Designing a nanobody against a PepSY domain-containing protein

A glutamate on a loop stands out at this site on a PepSY domain-containing protein from Rhodobacterales: four residues of the starting nanobody converge on it. Structures and outcomes alike are computed, not measured, and reflect a model's assessment of each variant's interface.

Target sequence: MKTLLAAATTLCLLAQVAHAQDDDAPSPEAVERIMTMLSEMRCEMSPDDIEVEDEGGYDLDDVICEDQGQMDIKLDADFNEVSRRLE

Starting nanobody: EVQLVESGGGLVKPGGSLRLSCAASGFTPSMRALAWFRQAPGKEREFVSAISTLGRTKYADSVKGRFTISRDNAKNSLYLQMNSLRAEDTAVYYCAAGYLGSKRTVTVEPDVWGQGTLVTVSS

Modelled complex:
Amino acid sequence: MKTLLAAATTLCLLAQVAHAQDDDAPSPEAVERIMTMLSEMRCEMSPDDIEVEDEGGYDLDDVICEDQGQMDIKLDADFNEVSRRLE
Amino acid sequence: EVQLVESGGGLVKPGGSLRLSCAASGFTPSMRALAWFRQAPGKEREFVSAISTLGRTKYADSVKGRFTISRDNAKNSLYLQMNSLRAEDTAVYYCAAGYLGSKRTVTVEPDVWGQGTLVTVSS
Repeated sequence: MKTLLAAATTLCLLAQVAHAQDDDAPSPEAVERIMTMLSEMRCEMSPDDIEVEDEGGYDLDDVICEDQGQMDIKLDADFNEVSRRLE
Repeated sequence: EVQLVESGGGLVKPGGSLRLSCAASGFTPSMRALAWFRQAPGKEREFVSAISTLGRTKYADSVKGRFTISRDNAKNSLYLQMNSLRAEDTAVYYCAAGYLGSKRTVTVEPDVWGQGTLVTVSS
């Protein structure tokens, strides 16, 4: 007599999958998510410098982080950092 | 939606000081570069000062050493301390928001403008 109801609460929102724009223009939702992530890392960039890669990842050009200077960052489609390059 | 409301304008004598404030609301202001512009009667709006999300500052040459920009992200506020005021500083001062970028930048082309506050420097 132990009821463990896994409430499957999910769900969420379907991401309204941002429909593909041209390959260099991220959706507004992706922009917001990337800019928020950068702010939490104490970094800044212009959203005009975000490019979408053909496979759904993102190139972040000219990111400036506190104490680290300017860099380029690549993200995968789930917004995980894949690499960064100091300039 | 982002809204910017300036305050603190007024009449001041040459050599005096004045502090402008700009209250930001709506979007997350801490993720935006913020700036002050001004427009004197009969002139184009011109850049005065900007501050990045990381606190990096920029000033027009005409105000360096006299004006100090600052921001308080906890209060969503932008400030401009104006010292050693001169008659040519008389203008409507605008708060603005945008980004520091290579293609488009807040020092030239802000995304959002406030309504303005009048500063008059006169004997």

Numbering runs sequentially along each chain, without an antibody scheme. The nanobody's CDR2 loop surrounds the glutamate, target Glu44, with Ser52, Thr53, Leu54 and Arg56. Binder Met31 in CDR1 and Tyr99 in CDR3 lean on Met35 in a target helix, while binder Arg104 pairs with target Asp48. Each variant makes one change to the current lead, the best design so far.

1. Does binding survive changing binder Met31, which rests against target Met35, to Ile? No, it is predicted to weaken, and Met stays. The model cannot place this variant reliably. A shorter, branched side chain may fit the helix less well in this particular design.

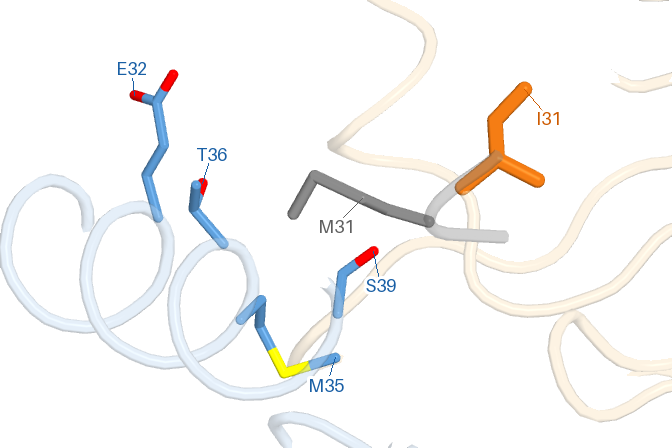
Binder Met31 (gray) to Ile (orange), laid onto the earlier pose, with target Glu32, Met35, Thr36 and Ser39 in blue. Here and below, any dashes link polar atoms that lie close in one sampled model; the text goes by what most predictions agree on, which may be fewer bonds.

2. Binder Tyr99 to Leu, replacing a ring that lies against target Met35, Ser46 and Pro47: keep or toss? Toss; predicted binding worsens. No dependable pose emerges, but Leu is hydrophobic too, so the ring's shape or its hydroxyl probably matters.

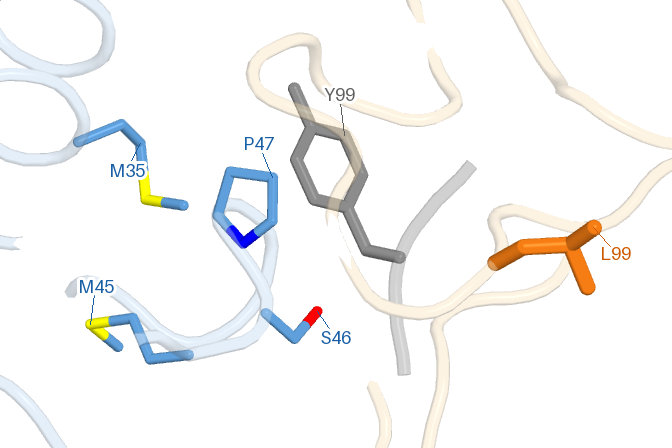
Binder Tyr99 to Leu, with target Met35, Met45, Ser46 and Pro47.

3. Binder Gly101 in CDR3 only grazes target Ser46 and Asp49. Does changing it to Ser gain affinity? Yes, predicted affinity improves, and this variant becomes the current lead. Ser101 itself just brushes target Ser46 and Asp48, but other contacts rearrange. Binder Ser30 gains a hydrogen bond to target Ser39, binder Leu100 gains a backbone hydrogen bond to target Ser46, and binder Tyr99 trades target Ser46 for Val31. The salt bridge from binder Arg104 to target Asp48 is lost. Replacing flexible glycine may steer CDR3 into a better-fitting shape.

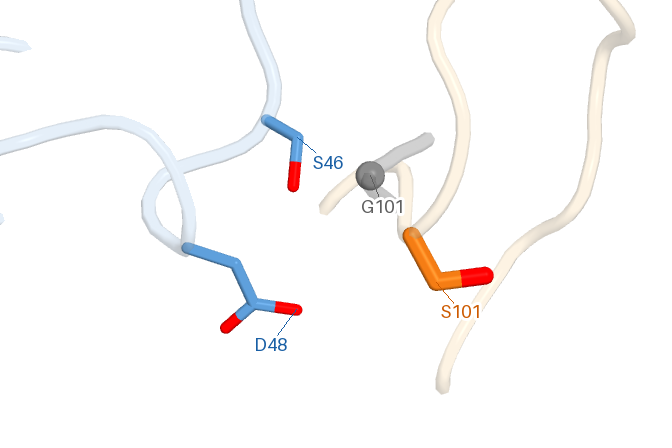
Binder Gly101 to Ser, with the old binder laid onto the new pose beside target Ser46 and Asp48.

4. Binder Leu54 nestles against target Arg42, Cys43, Glu44 and Ile64, with a backbone hydrogen bond to Glu44. How does Leu54 to Trp fare against the current lead? It fares worse in the prediction and is dropped. Trp touches target Arg42, Glu44 and Glu66, and the pose shifts. Binder Ser30 moves from target Ser39 to Thr36, and binder Thr53 gains a hydrogen bond to Ser39. Target Glu44 loses its hydrogen bond with binder Ser52 and its backbone bond with Thr53, suggesting that the bulky ring pries CDR2 out of place.

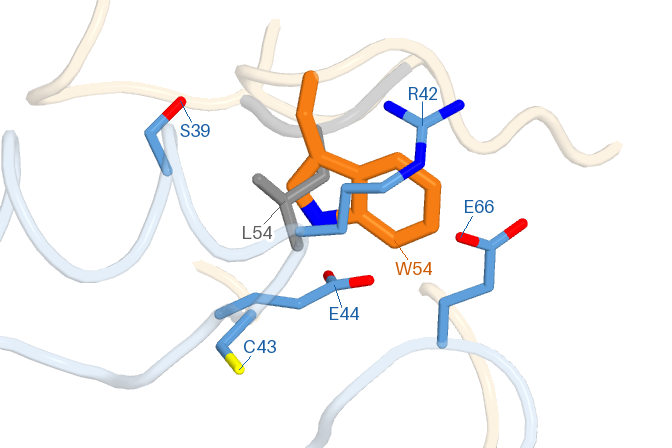
Binder Leu54 to Trp, with the old binder laid onto the new pose beside target Ser39, Arg42, Cys43, Glu44 and Glu66.

5. Does binding survive changing binder Leu54 to Ile, on that same patch around target Cys43 and Ile64? Yes, it is predicted to stay about the same, so Leu remains. Ile preserves Leu's contacts and adds target Glu66. Elsewhere, binder Lys103 gains a salt bridge to target Asp49, while binder Tyr99 loses target Val31. A hydrophobic side chain of equal size seems to serve equally well.

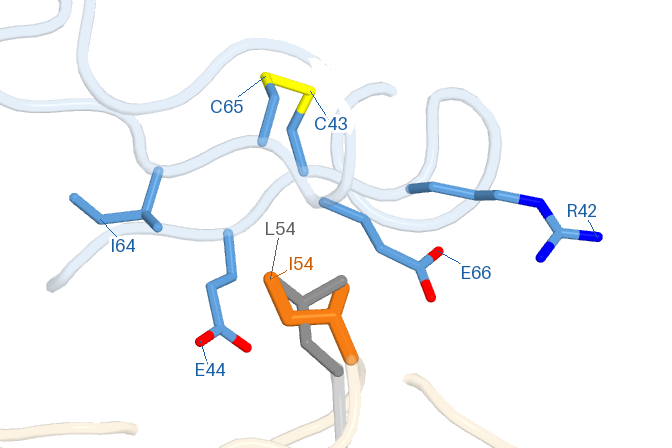
Binder Leu54 to Ile, with target Arg42, Cys43, Glu44, Ile64, Cys65 and Glu66.

6. Binder Ser30 in CDR1 makes two hydrogen bonds to target Ser39, one involving backbone. Ser30 to Thr: keep or toss? Either; predicted binding is essentially unaffected, and Ser stays. Only the backbone bond persists, which suggests that the other contributes little.

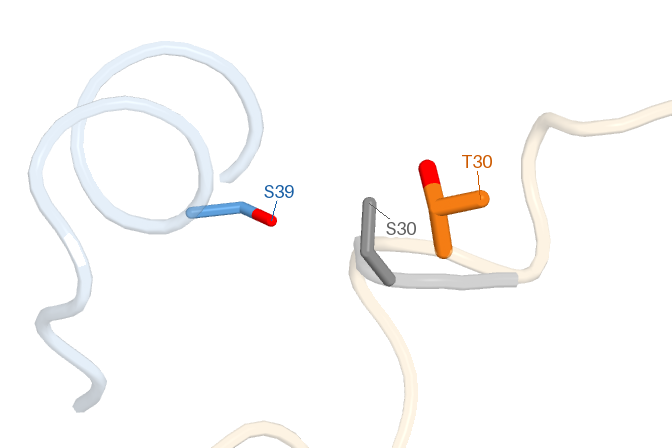
Binder Ser30 to Thr, with target Ser39.

7. Binder Tyr99 now lies against target Val31, Met35 and Pro47 and hydrogen-bonds to Glu32. Is Tyr99 to Gly a change that gains affinity? No, it sharply reduces predicted affinity and is discarded. The model finds no convincing placement. Removing the side chain presumably leaves this hydrophobic patch uncovered and loosens CDR3.

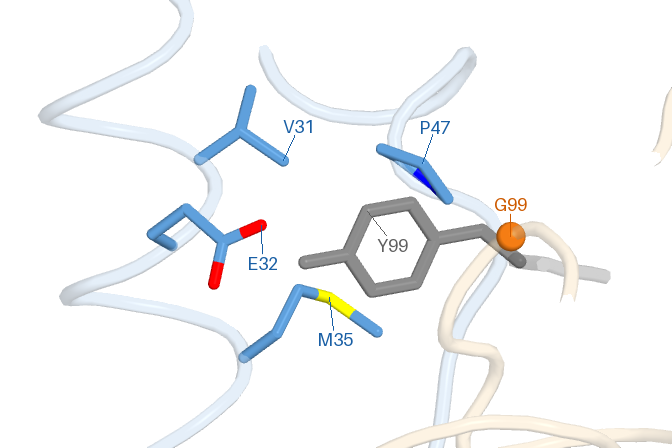
Binder Tyr99 to Gly, laid onto the earlier pose, with target Val31, Glu32, Met35 and Pro47.

8. How does the nanobody fare when Ser30, the hydrogen-bond partner of target Ser39, becomes Glu? It is predicted to do about as well as the current lead, which stands. Glu makes only glancing contact with Ser39, so neither hydrogen bond appears essential.

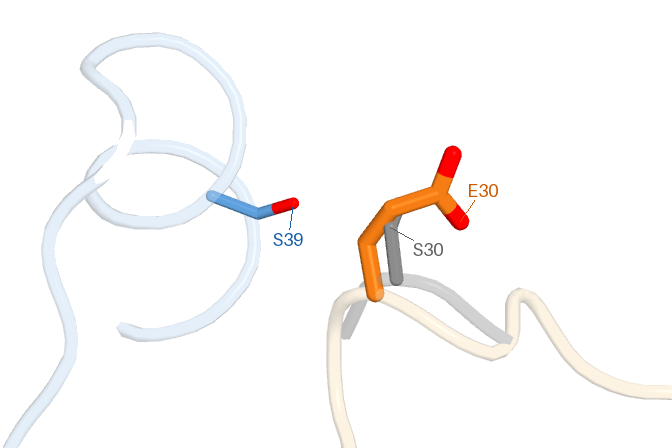
Binder Ser30 to Glu, with target Ser39.

9. Binder Leu100 in CDR3 presses against target Glu44 and has a backbone hydrogen bond to Ser46. Does binding survive Leu100 to Lys intact? No, modelled binding weakens greatly, and Leu stays. There is no reliable pose to inspect. Although a positive charge near a glutamate looks attractive, this spot may need nonpolar packing, and partly burying a charge is costly.

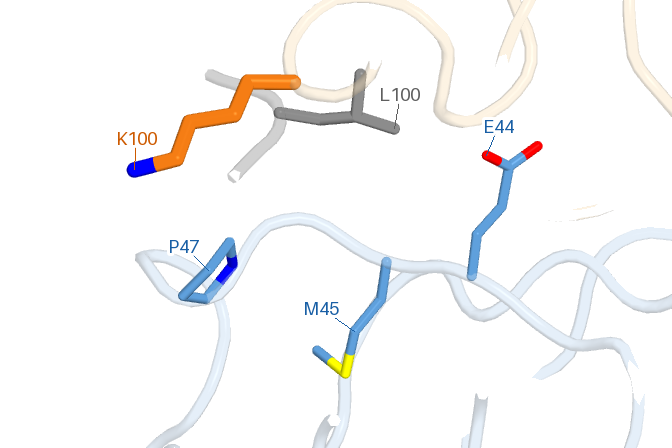
Binder Leu100 to Lys, with target Glu44, Met45 and Pro47.

10. Binder Arg56 to Lys, at the CDR2 salt bridge with target Glu44: keep or toss? Toss; computed binding worsens, and the placement becomes uncertain. Lys preserves the charge, so the likely difference is arginine's longer reach and its flat end group, which can offer a carboxylate several hydrogen bonds.

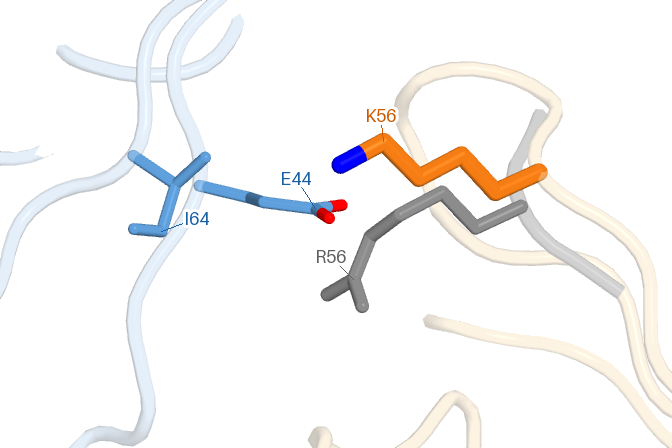
Binder Arg56 to Lys, with target Glu44 and Ile64.

11. Does affinity rise when binder Ser101, which skims target Ser46 and Asp48, becomes Arg? No, predicted affinity is about unchanged, and Ser is retained. Arg skims the same residues without forming a salt bridge, while binder Leu54 picks up target Cys65. That such different side chains do equally well suggests the earlier gain comes from giving up glycine.

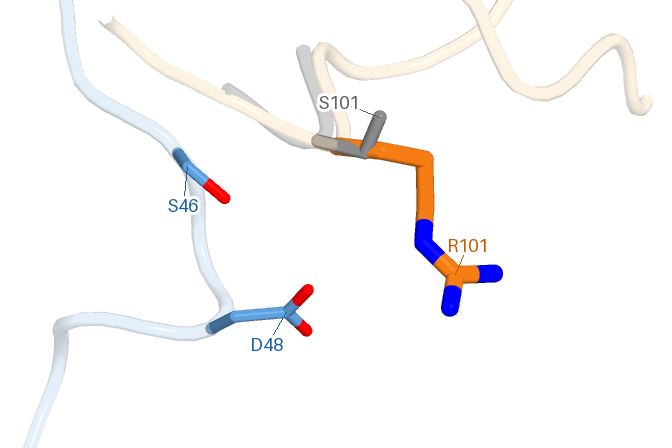
Binder Ser101 to Arg, with target Ser46 and Asp48.

12. How does binder Leu54 to Val, at the contact with target Arg42, Cys43, Glu44 and Ile64, compare with the current lead? It fares far worse in the prediction and is set aside. No trustworthy pose results. Ile branches at the same carbon as Val and is tolerated, so Val is probably too short to fill the space.

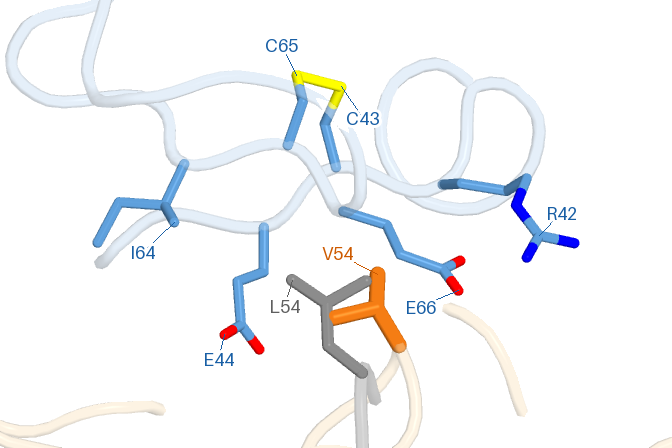
Binder Leu54 to Val, with target Arg42, Cys43, Glu44, Ile64, Cys65 and Glu66.

13. Does binding survive changing binder Tyr99, with its contacts to target Val31, Glu32, Met35 and Pro47, to Ser? No, it is expected to weaken severely, and Tyr stays. The model cannot settle on a pose. A hydroxyl on a short side chain apparently cannot stand in for a ring that spans the target's helix and loop.

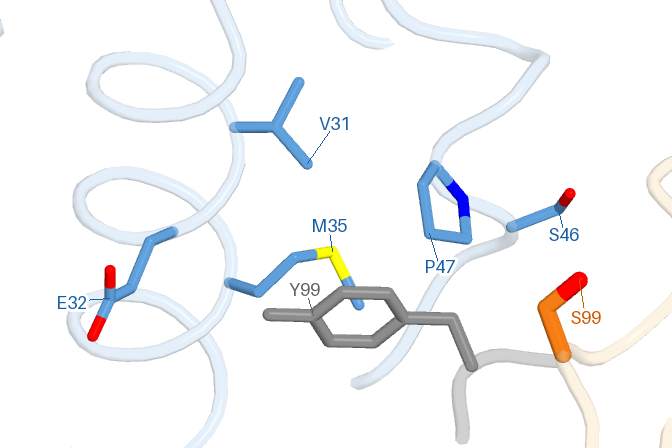
Binder Tyr99 to Ser, with target Val31, Glu32, Met35, Ser46 and Pro47.

14. Binder Leu100 to Arg, where Leu meets target Glu44 and Ser46: keep or toss? Toss; predicted binding is much worse. As with Lys, the variant has no secure placement, which strengthens the inference that a long, charged side chain cannot replace Leu's packing.

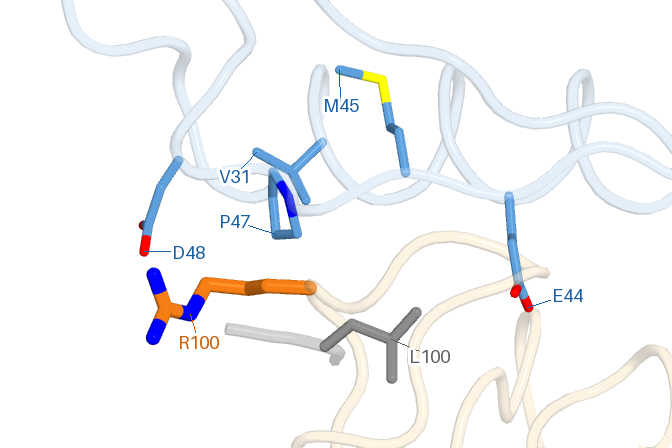
Binder Leu100 to Arg, laid onto the earlier pose, with target Val31, Glu44, Met45, Pro47 and Asp48.

15. In the current lead, binder Met31 rests on target Thr36. Does Met31 to Ile gain affinity in this setting? Yes, predicted affinity improves, and the change is carried forward. Ile contacts both target Met35 and Thr36, although binder Ser30 loses a hydrogen bond to target Ser39. The same change scores as a setback in variant 1, which differs only in having Gly at binder position 101. The rearrangement that accompanies Ser101 plausibly positions CDR1 so that a branched side chain fits the helix.

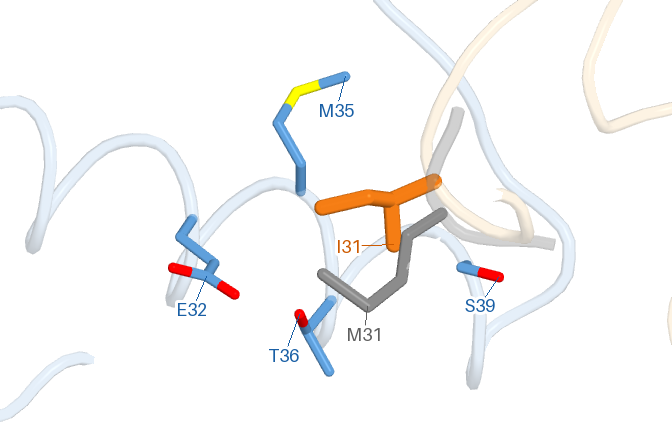
Binder Met31 to Ile, with target Glu32, Met35, Thr36 and Ser39.

16. Binder Glu109 in CDR3 sits near target Asp48, another negative charge. How does Glu109 to Asp fare against the current lead? About equally in the prediction, so Glu stays. The shorter Asp has no consistent contact with the target, suggesting that any repulsion it relieves is minor.

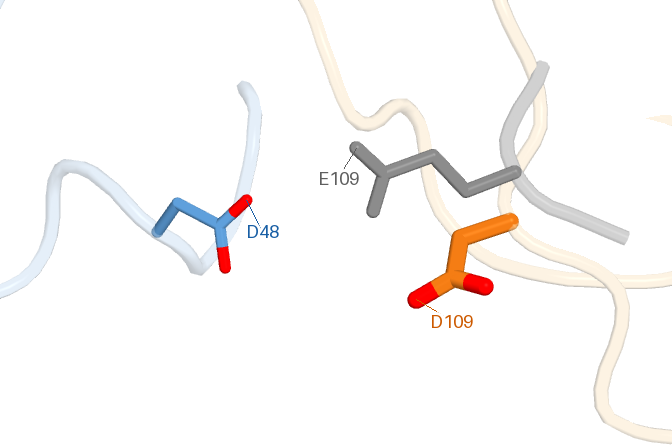
Binder Glu109 to Asp, with target Asp48.

17. Binder Pro29 in CDR1 makes no lasting contact with the target. Does binding survive Pro29 to Ile intact? Yes, and it is predicted to improve, making this variant the current lead. Ile makes no lasting contact either, so the contacts do not explain the gain. Removing proline's backbone constraint might let CDR1 adjust.

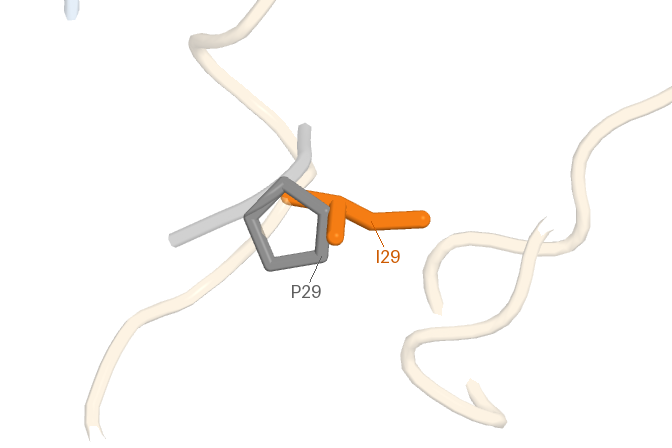
Binder Pro29 to Ile, with no target residue close enough to be drawn.

The best design overall is variant 17, which carries Gly101 to Ser, Met31 to Ile and Pro29 to Ile. Its predicted binding is far better than the starting nanobody's, although confidence in the modelled interface is only moderate.

Final nanobody: EVQLVESGGGLVKPGGSLRLSCAASGFTISIRALAWFRQAPGKEREFVSAISTLGRTKYADSVKGRFTISRDNAKNSLYLQMNSLRAEDTAVYYCAAGYLSSKRTVTVEPDVWGQGTLVTVSS

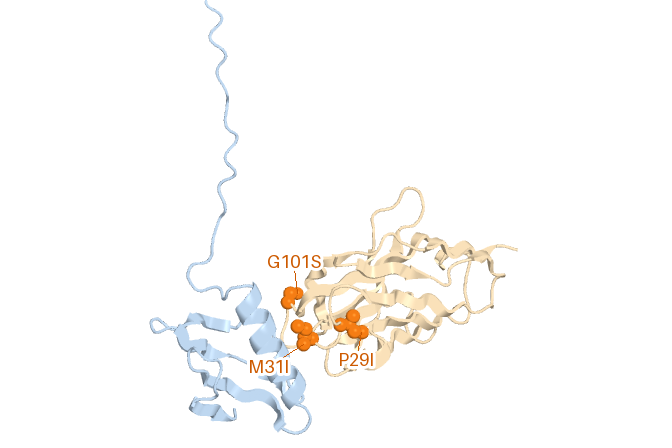
The whole final complex, with the target pale blue, the binder pale orange and the side chains that differ from the start as orange spheres.

What does this target want from a binder? The predictions favor a CDR2 that encloses target Glu44, with hydrogen bonds from binder Ser52 and Thr53 and a salt bridge from Arg56. Beside them, binder position 54 calls for a medium-sized hydrophobic side chain, Leu or Ile. In CDR3, they favor Tyr99 across target Val31, Met35 and Pro47, and Leu100 against target Glu44 and Ser46. Binder Lys103 also forms a salt bridge with target Asp62 in the final model, though no variant tests it, nor Ser52 or Thr53.

Around this core, the predictions prefer Ser or Arg to Gly at binder position 101, Ile at 29, and Ile at 31 against the target helix once Ser101 is present. Binder positions 30 and 109 tolerate the changes tried. What they disfavor in the binder is a smaller, nonaromatic residue at 99, a positive charge at 100, Val or Trp at 54, and Lys in place of Arg56.